# A nanobody against a Bradyrhizobium cofactor biosynthesis protein

A phenylalanine sits in a loop near the N-terminus of the target, a dinitrogenase iron-molybdenum cofactor biosynthesis domain-containing protein from Bradyrhizobium. It shares the binding site with a glutamine-methionine loop, a proline-bearing helix and the end of the chain. Both the structures and the outcomes are computed, so the effects on binding are predictions that no experiment has tested.

Target sequence: MKIDSTTFGTITIDGKTYEHDVVVRLSGEIVKRKKKLSKKLHGTSHVLSEDEARFLFERGCDQVVIGSGQMGNVHLSPEAEAYFERKGCEVLLKPTPEAIQMFNRSRARRIGLFHVTC

Starting nanobody: QVQLQESGGGLVQAGGSLRLSCTTSGLISSIDILSWFRQAPGEEREFVGAIQRTGGRTDYADSVKGRFTISRDNAKNTFYLQMNSLKTEDTAVYYCAALAWSRLNLLRFEIYWGQGTQVTVSS

Numbering is sequential along each chain, not by an antibody scheme. At the start, binder Ile33, Gln52, Arg57 and Asp59 surround target Phe8, while binder Phe37, Leu99 and Ile111 meet target Met71. Each mutant is built on the running best and compared with it.

## CDR3 and the Gln70 loop

The CDR3 mutant L99R/W101V/F109I ranks better and becomes the running best. Where Leu99 touches only target Met71, Arg99 also lies against Gln70 and hydrogen-bonds to its side chain and backbone. Val101 gives up the tryptophan's contact with target Pro97, but Ile109 reaches that proline while keeping the phenylalanine's contact with Pro95. Arginine plausibly suits this loop by offering both a nonpolar stem and a polar tip, though this mutant cannot apportion credit.

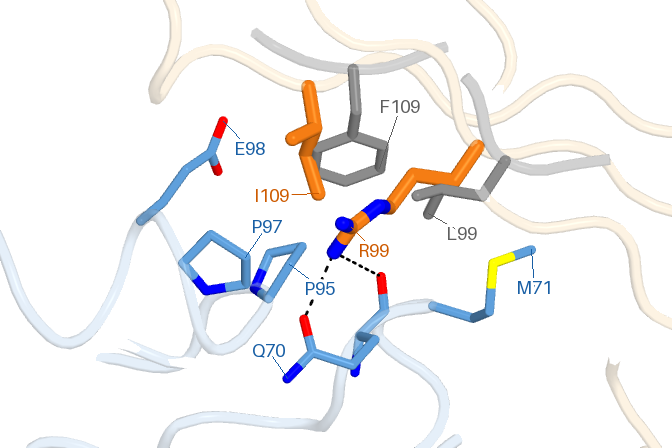
L99R and F109I near target Gln70, Met71, Pro95 and Pro97, with old side chains gray, new ones orange and target residues blue. These views use one predicted model apiece and draw its polar contacts as dashes; the discussion ignores those that don't recur across predictions.

## Around Phe8 and Met71

A50I/D59G/I111V ranks far worse and is dropped. In the running best, CDR2 residues Ala50 and Asp59 flank target Phe8, the alanine touching Cys118 and the aspartate hydrogen-bonding to Thr117, while binder Ile111 rests on target Met71. The mutant has no reliable pose, so crowding at 50, a lost hydrogen bond at 59 and shorter reach at 111 are only possible causes.

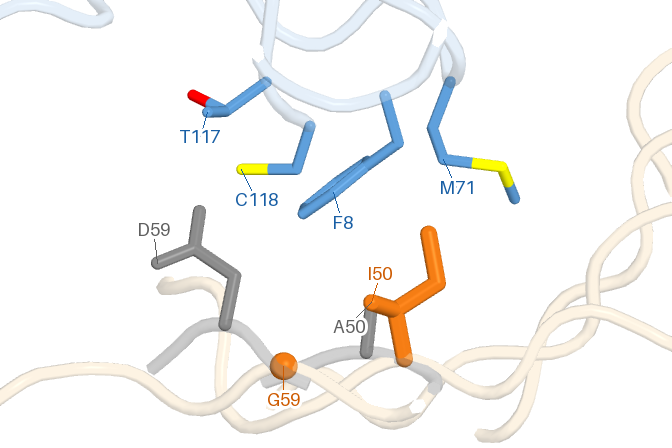
A50I and D59G beside target Phe8, Thr117 and Cys118.

S35L/L107Y is far inferior by the score. Beforehand, Ser35 in CDR1 just grazes target Met71, and Leu107 in CDR3 lies against Gln101 of the target helix. Afterwards, the nanobody cannot be placed with confidence. Both replacements add bulk, and this pair alone cannot show which is at fault.

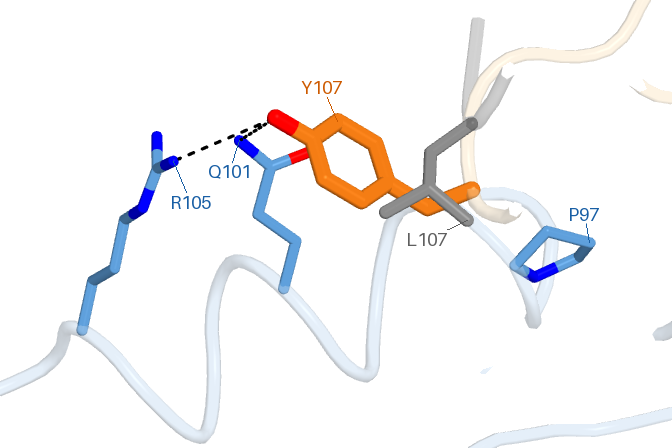
L107Y with target Pro97, Gln101 and Arg105.

The single CDR1 replacement I33A ranks far worse. Ile33 spans target Phe8, Gln70 and Met71, and with alanine no dependable pose emerges. The branched hydrocarbon probably fills the space between the two target loops, which a methyl group cannot do.

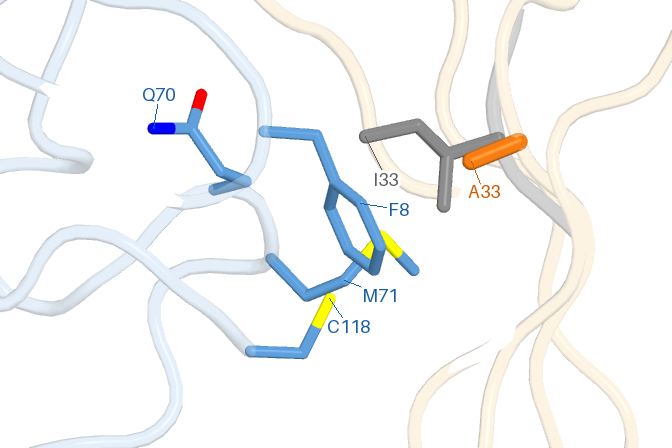
I33A laid onto the earlier pose, among target Phe8, Gln70, Met71 and Cys118.

With S35R/R99H, the design is far inferior by the score, and its placement is uncertain. A long, charged side chain replaces the small serine at the edge of target Met71, while histidine is probably too short to reproduce the hydrogen bonds from binder Arg99 to target Gln70. Either could be responsible.

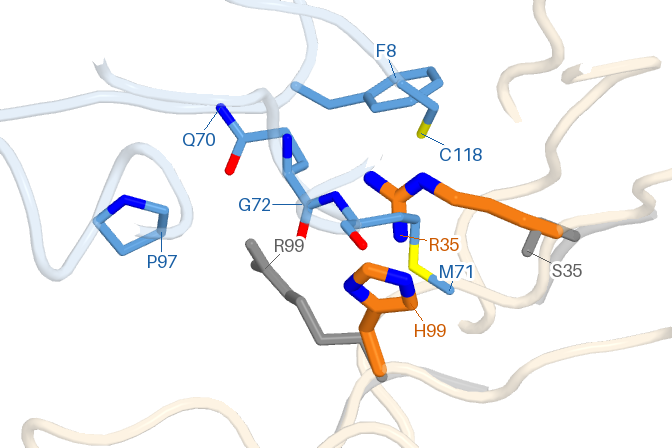
S35R and R99H superimposed on the earlier pose, near target Phe8, Gln70 and Met71.

The reversion R99L ranks worse, so the first mutant remains the running best. Leucine still touches target Gln70 and Met71, but its side chain cannot hydrogen-bond. Binder Ile33 also loses target Met71, and binder Ile109 loses target Pro95. This comparison isolates a benefit of Arg99, whose polar bonds may hold the neighboring contacts in register.

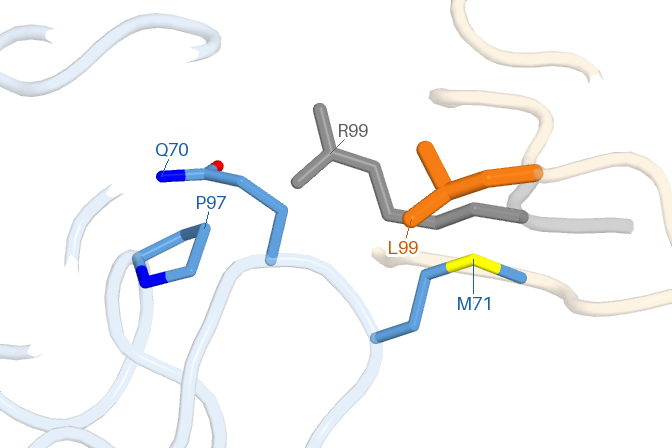
R99L next to target Gln70, Met71 and Pro97.

## CDR3 away from the target

L106P, in CDR3, is superior by the score and is carried forward. Neither leucine nor proline makes steady contact with the target here, yet binder Ser35 now settles against target Met71, and framework Phe47 against target Asn73. Proline may restrict the loop to a useful shape, but direct contacts do not explain the gain.

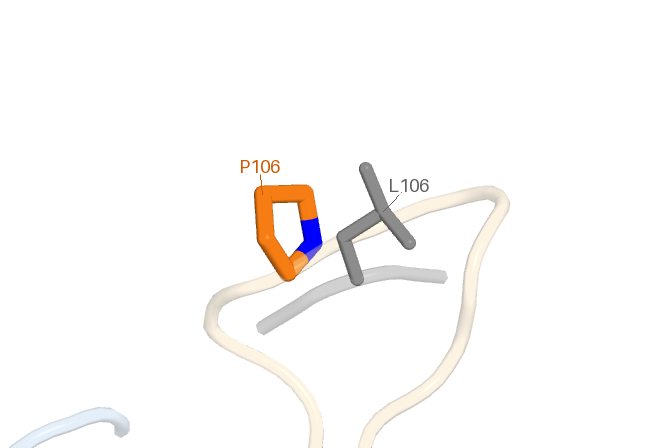
L106P, with no target residue near enough to draw.

## The Phe8 and Gln70 loops together

S35R/R57N ranks far worse and yields no trustworthy complex. In the running best, Ser35 sits against target Met71, and Arg57 in CDR2 lies along target Phe8 and hydrogen-bonds to its backbone. Asparagine may fall short of that backbone. Leucine and arginine at 35 have both accompanied large setbacks, suggesting limited room, although neither is tested alone.

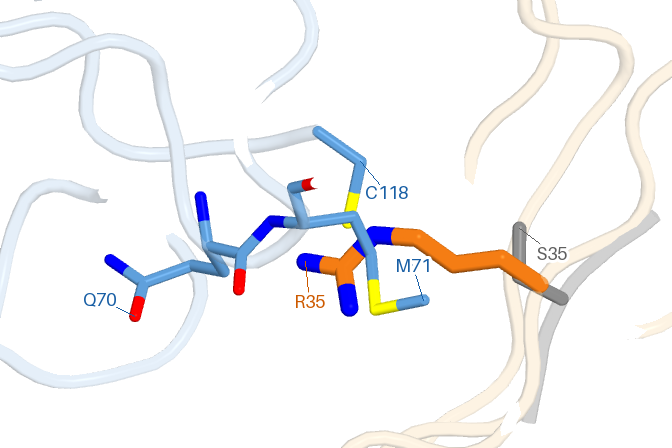
S35R placed on the earlier pose, by target Gln70, Met71 and Cys118.

The mutant I33A/R99L/I109F is far inferior by the score. Ala33 keeps target Phe8 but loses Gln70 and Met71, and Leu99 lacks the hydrogen bonds to target Gln70. Phe109 retains target Pro97 while exchanging Pro95 and Glu98 for Thr6 and Gln70. The nanobody shifts: its Arg57 leaves the target Phe8 backbone for a salt bridge with Glu19, its Asp32 bonds to that backbone instead, and its Glu44 loses a hydrogen bond to target His75. The new contacts apparently do not compensate.

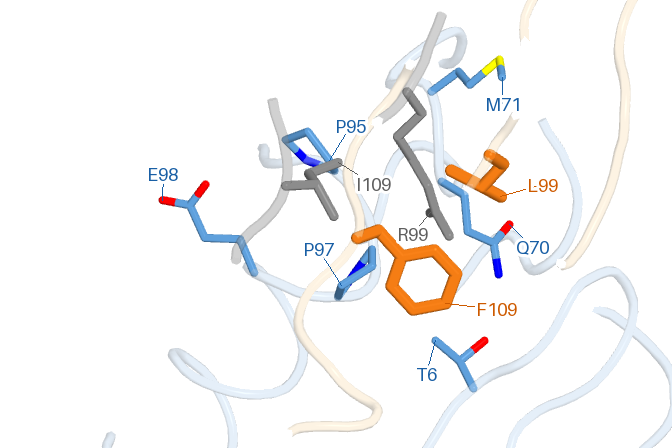
I109F and R99L among target Thr6, Gln70, Met71, Pro95 and Pro97.

I33A alone, now in the Pro106 background, again ranks far worse. The isoleucine's contacts with target Phe8, Gln70 and Met71 give way to an uncertain pose, so whatever the proline contributes does not make up for the missing bulk.

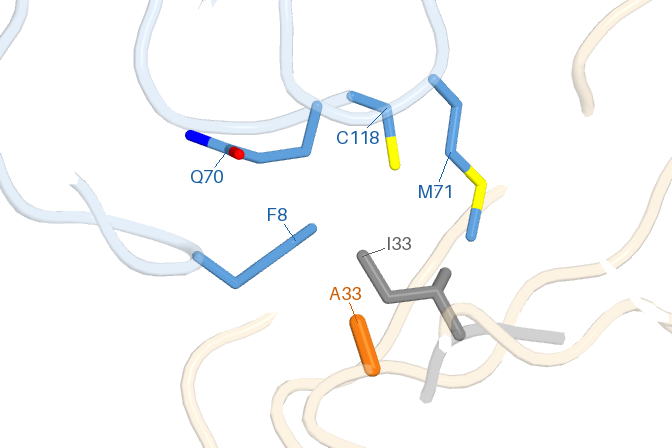
I33A with target Phe8, Gln70, Met71 and Cys118.

R57W/R99W/R108Y is far inferior by the score, leaving the Pro106 design as the running best. Binder Arg57 and Arg99 hydrogen-bond to target Phe8 and Gln70 respectively, whereas Arg108 only brushes target Glu98 and Gln101. The mutant cannot be reliably positioned. Rigid aromatic rings may be poor substitutes for flexible donors that reach backbone oxygens.

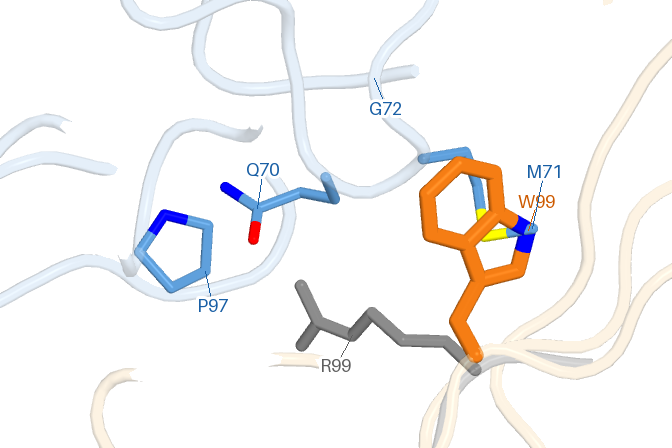
R99W overlaid on the earlier pose, near target Gln70, Met71 and Pro97.

## CDR2 and the edge of Met71

The CDR2 pair G56S/R57K ranks better, and both replacements are kept. Ser56, like the glycine, has no lasting target contact. Lys57 preserves both the packing against target Phe8 and the bond to its backbone, as befits another long, flexible donor. Farther off, binder Leu107 gains a backbone-to-backbone hydrogen bond with target Glu98. The unchanged local contacts do not reveal which replacement helps.

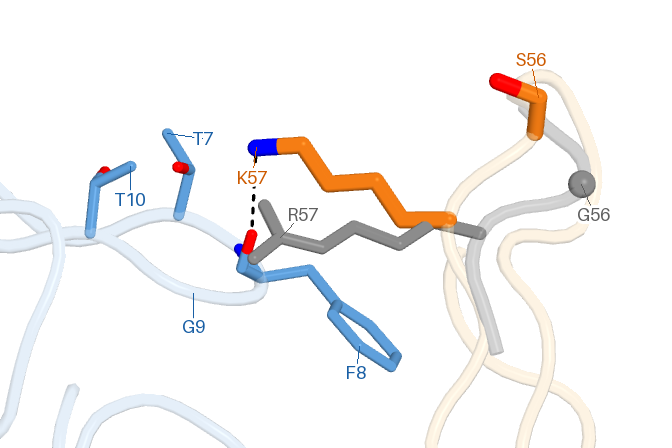
G56S and R57K along target Thr7, Phe8, Gly9 and Thr10.

T58I/I111T ranks far worse and is discarded. Binder residue 58 only skims target Phe8 in either form, but Thr111 largely loses the isoleucine's contact with target Met71. Binder Ile33 gains target Cys118, while CDR3 loosens from the helix: Asn105 loses its hydrogen bond to target Gln101, and Leu107 loses target Pro97 and the Glu98 backbone bond. A smaller, polar residue beside the methionine is the likelier cause, though it is not isolated.

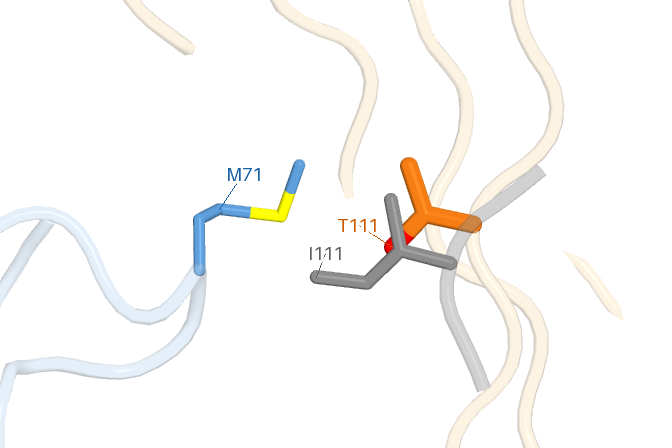
I111T beside target Met71.

## CDR3 along the Pro97 helix

T58A/L107Y is superior by the score and becomes the running best. Ala58 remains at the fringe of target Phe8. Tyr107, like the leucine, covers target Pro97, Ile100 and Gln101 and keeps the backbone bond to Glu98. Binder Arg99 loses contact with target Met71, as does binder Ile109 with target Glu98. A broad ring may suit the helix surface, but the contacts do not explain the gain. Tyrosine's acceptance here points toward Leu35 as the trouble in S35L/L107Y, albeit in a different background.

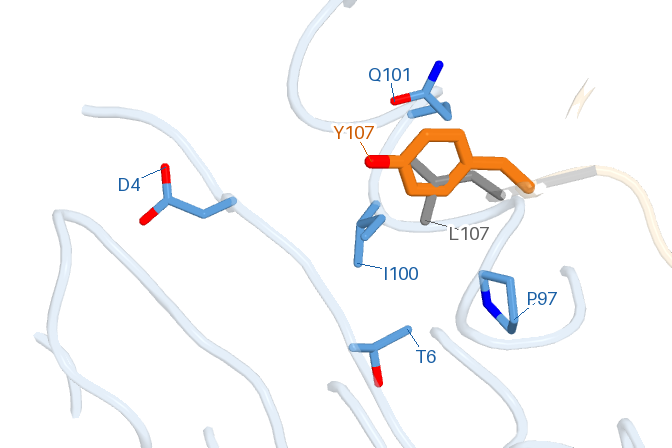
L107Y with target Asp4, Thr6, Pro97, Ile100 and Gln101.

R99H/R108H ranks far worse and is not retained. His99 touches target Met71 but has none of the arginine's contacts with Gln70. His108 hydrogen-bonds to target Glu98, which the arginine hardly reaches. Binder Glu44 also loses its bond to target His75, and binder Ile109 its contact with target Pro95. In keeping with R99L, losing the Gln70 bonds probably outweighs the new one.

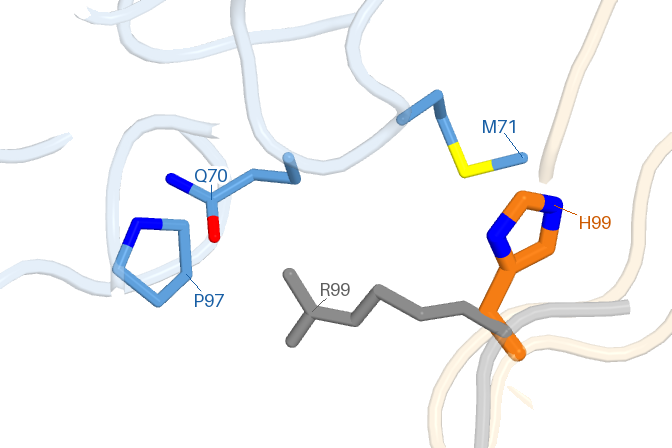
R99H near target Gln70, Met71 and Pro97.

## The whole interface

The best design overall is G56S/R57K/T58A/L99R/W101V/L106P/L107Y/F109I. It ranks far better than the start, and its interface is predicted with confidence.

Final nanobody: QVQLQESGGGLVQAGGSLRLSCTTSGLISSIDILSWFRQAPGEEREFVGAIQRTGSKADYADSVKGRFTISRDNAKNTFYLQMNSLKTEDTAVYYCAARAVSRLNPYRIEIYWGQGTQVTVSS

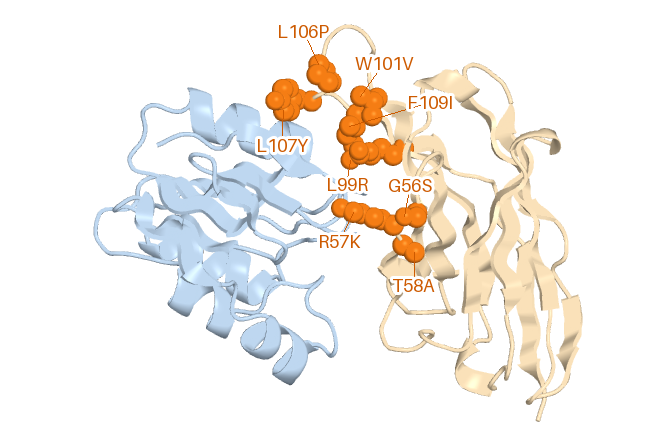
The final complex, with the target pale blue, the binder pale orange and side chains that differ from the start as orange spheres.

The predictions favor a binder that bridges target Phe8 and the Gln70 loop with a branched hydrophobic residue, Ile33, and reaches target Gln70 with a long hydrogen-bond donor, Arg99. Single replacements support both choices, as well as Pro106 outside the contact surface.

Evidence from combined replacements favors lysine or arginine at binder position 57 for the target Phe8 backbone, Ala50 and Asp59 for target Cys118 and Thr117, and a small Ser35 and hydrophobic Ile111 beside target Met71. Binder Tyr107 or Leu107, with Ile109, covers the region around target Pro97. Framework Phe37, Phe47, Glu44 and Asp62, the last paired with target Lys39, add modeled contacts but are never varied.

The predictions argue against trimming Ile33 or replacing Arg99 and, less certainly, against bulk at 35 or 50, glycine at 59, asparagine or tryptophan at 57, and a smaller residue at 111.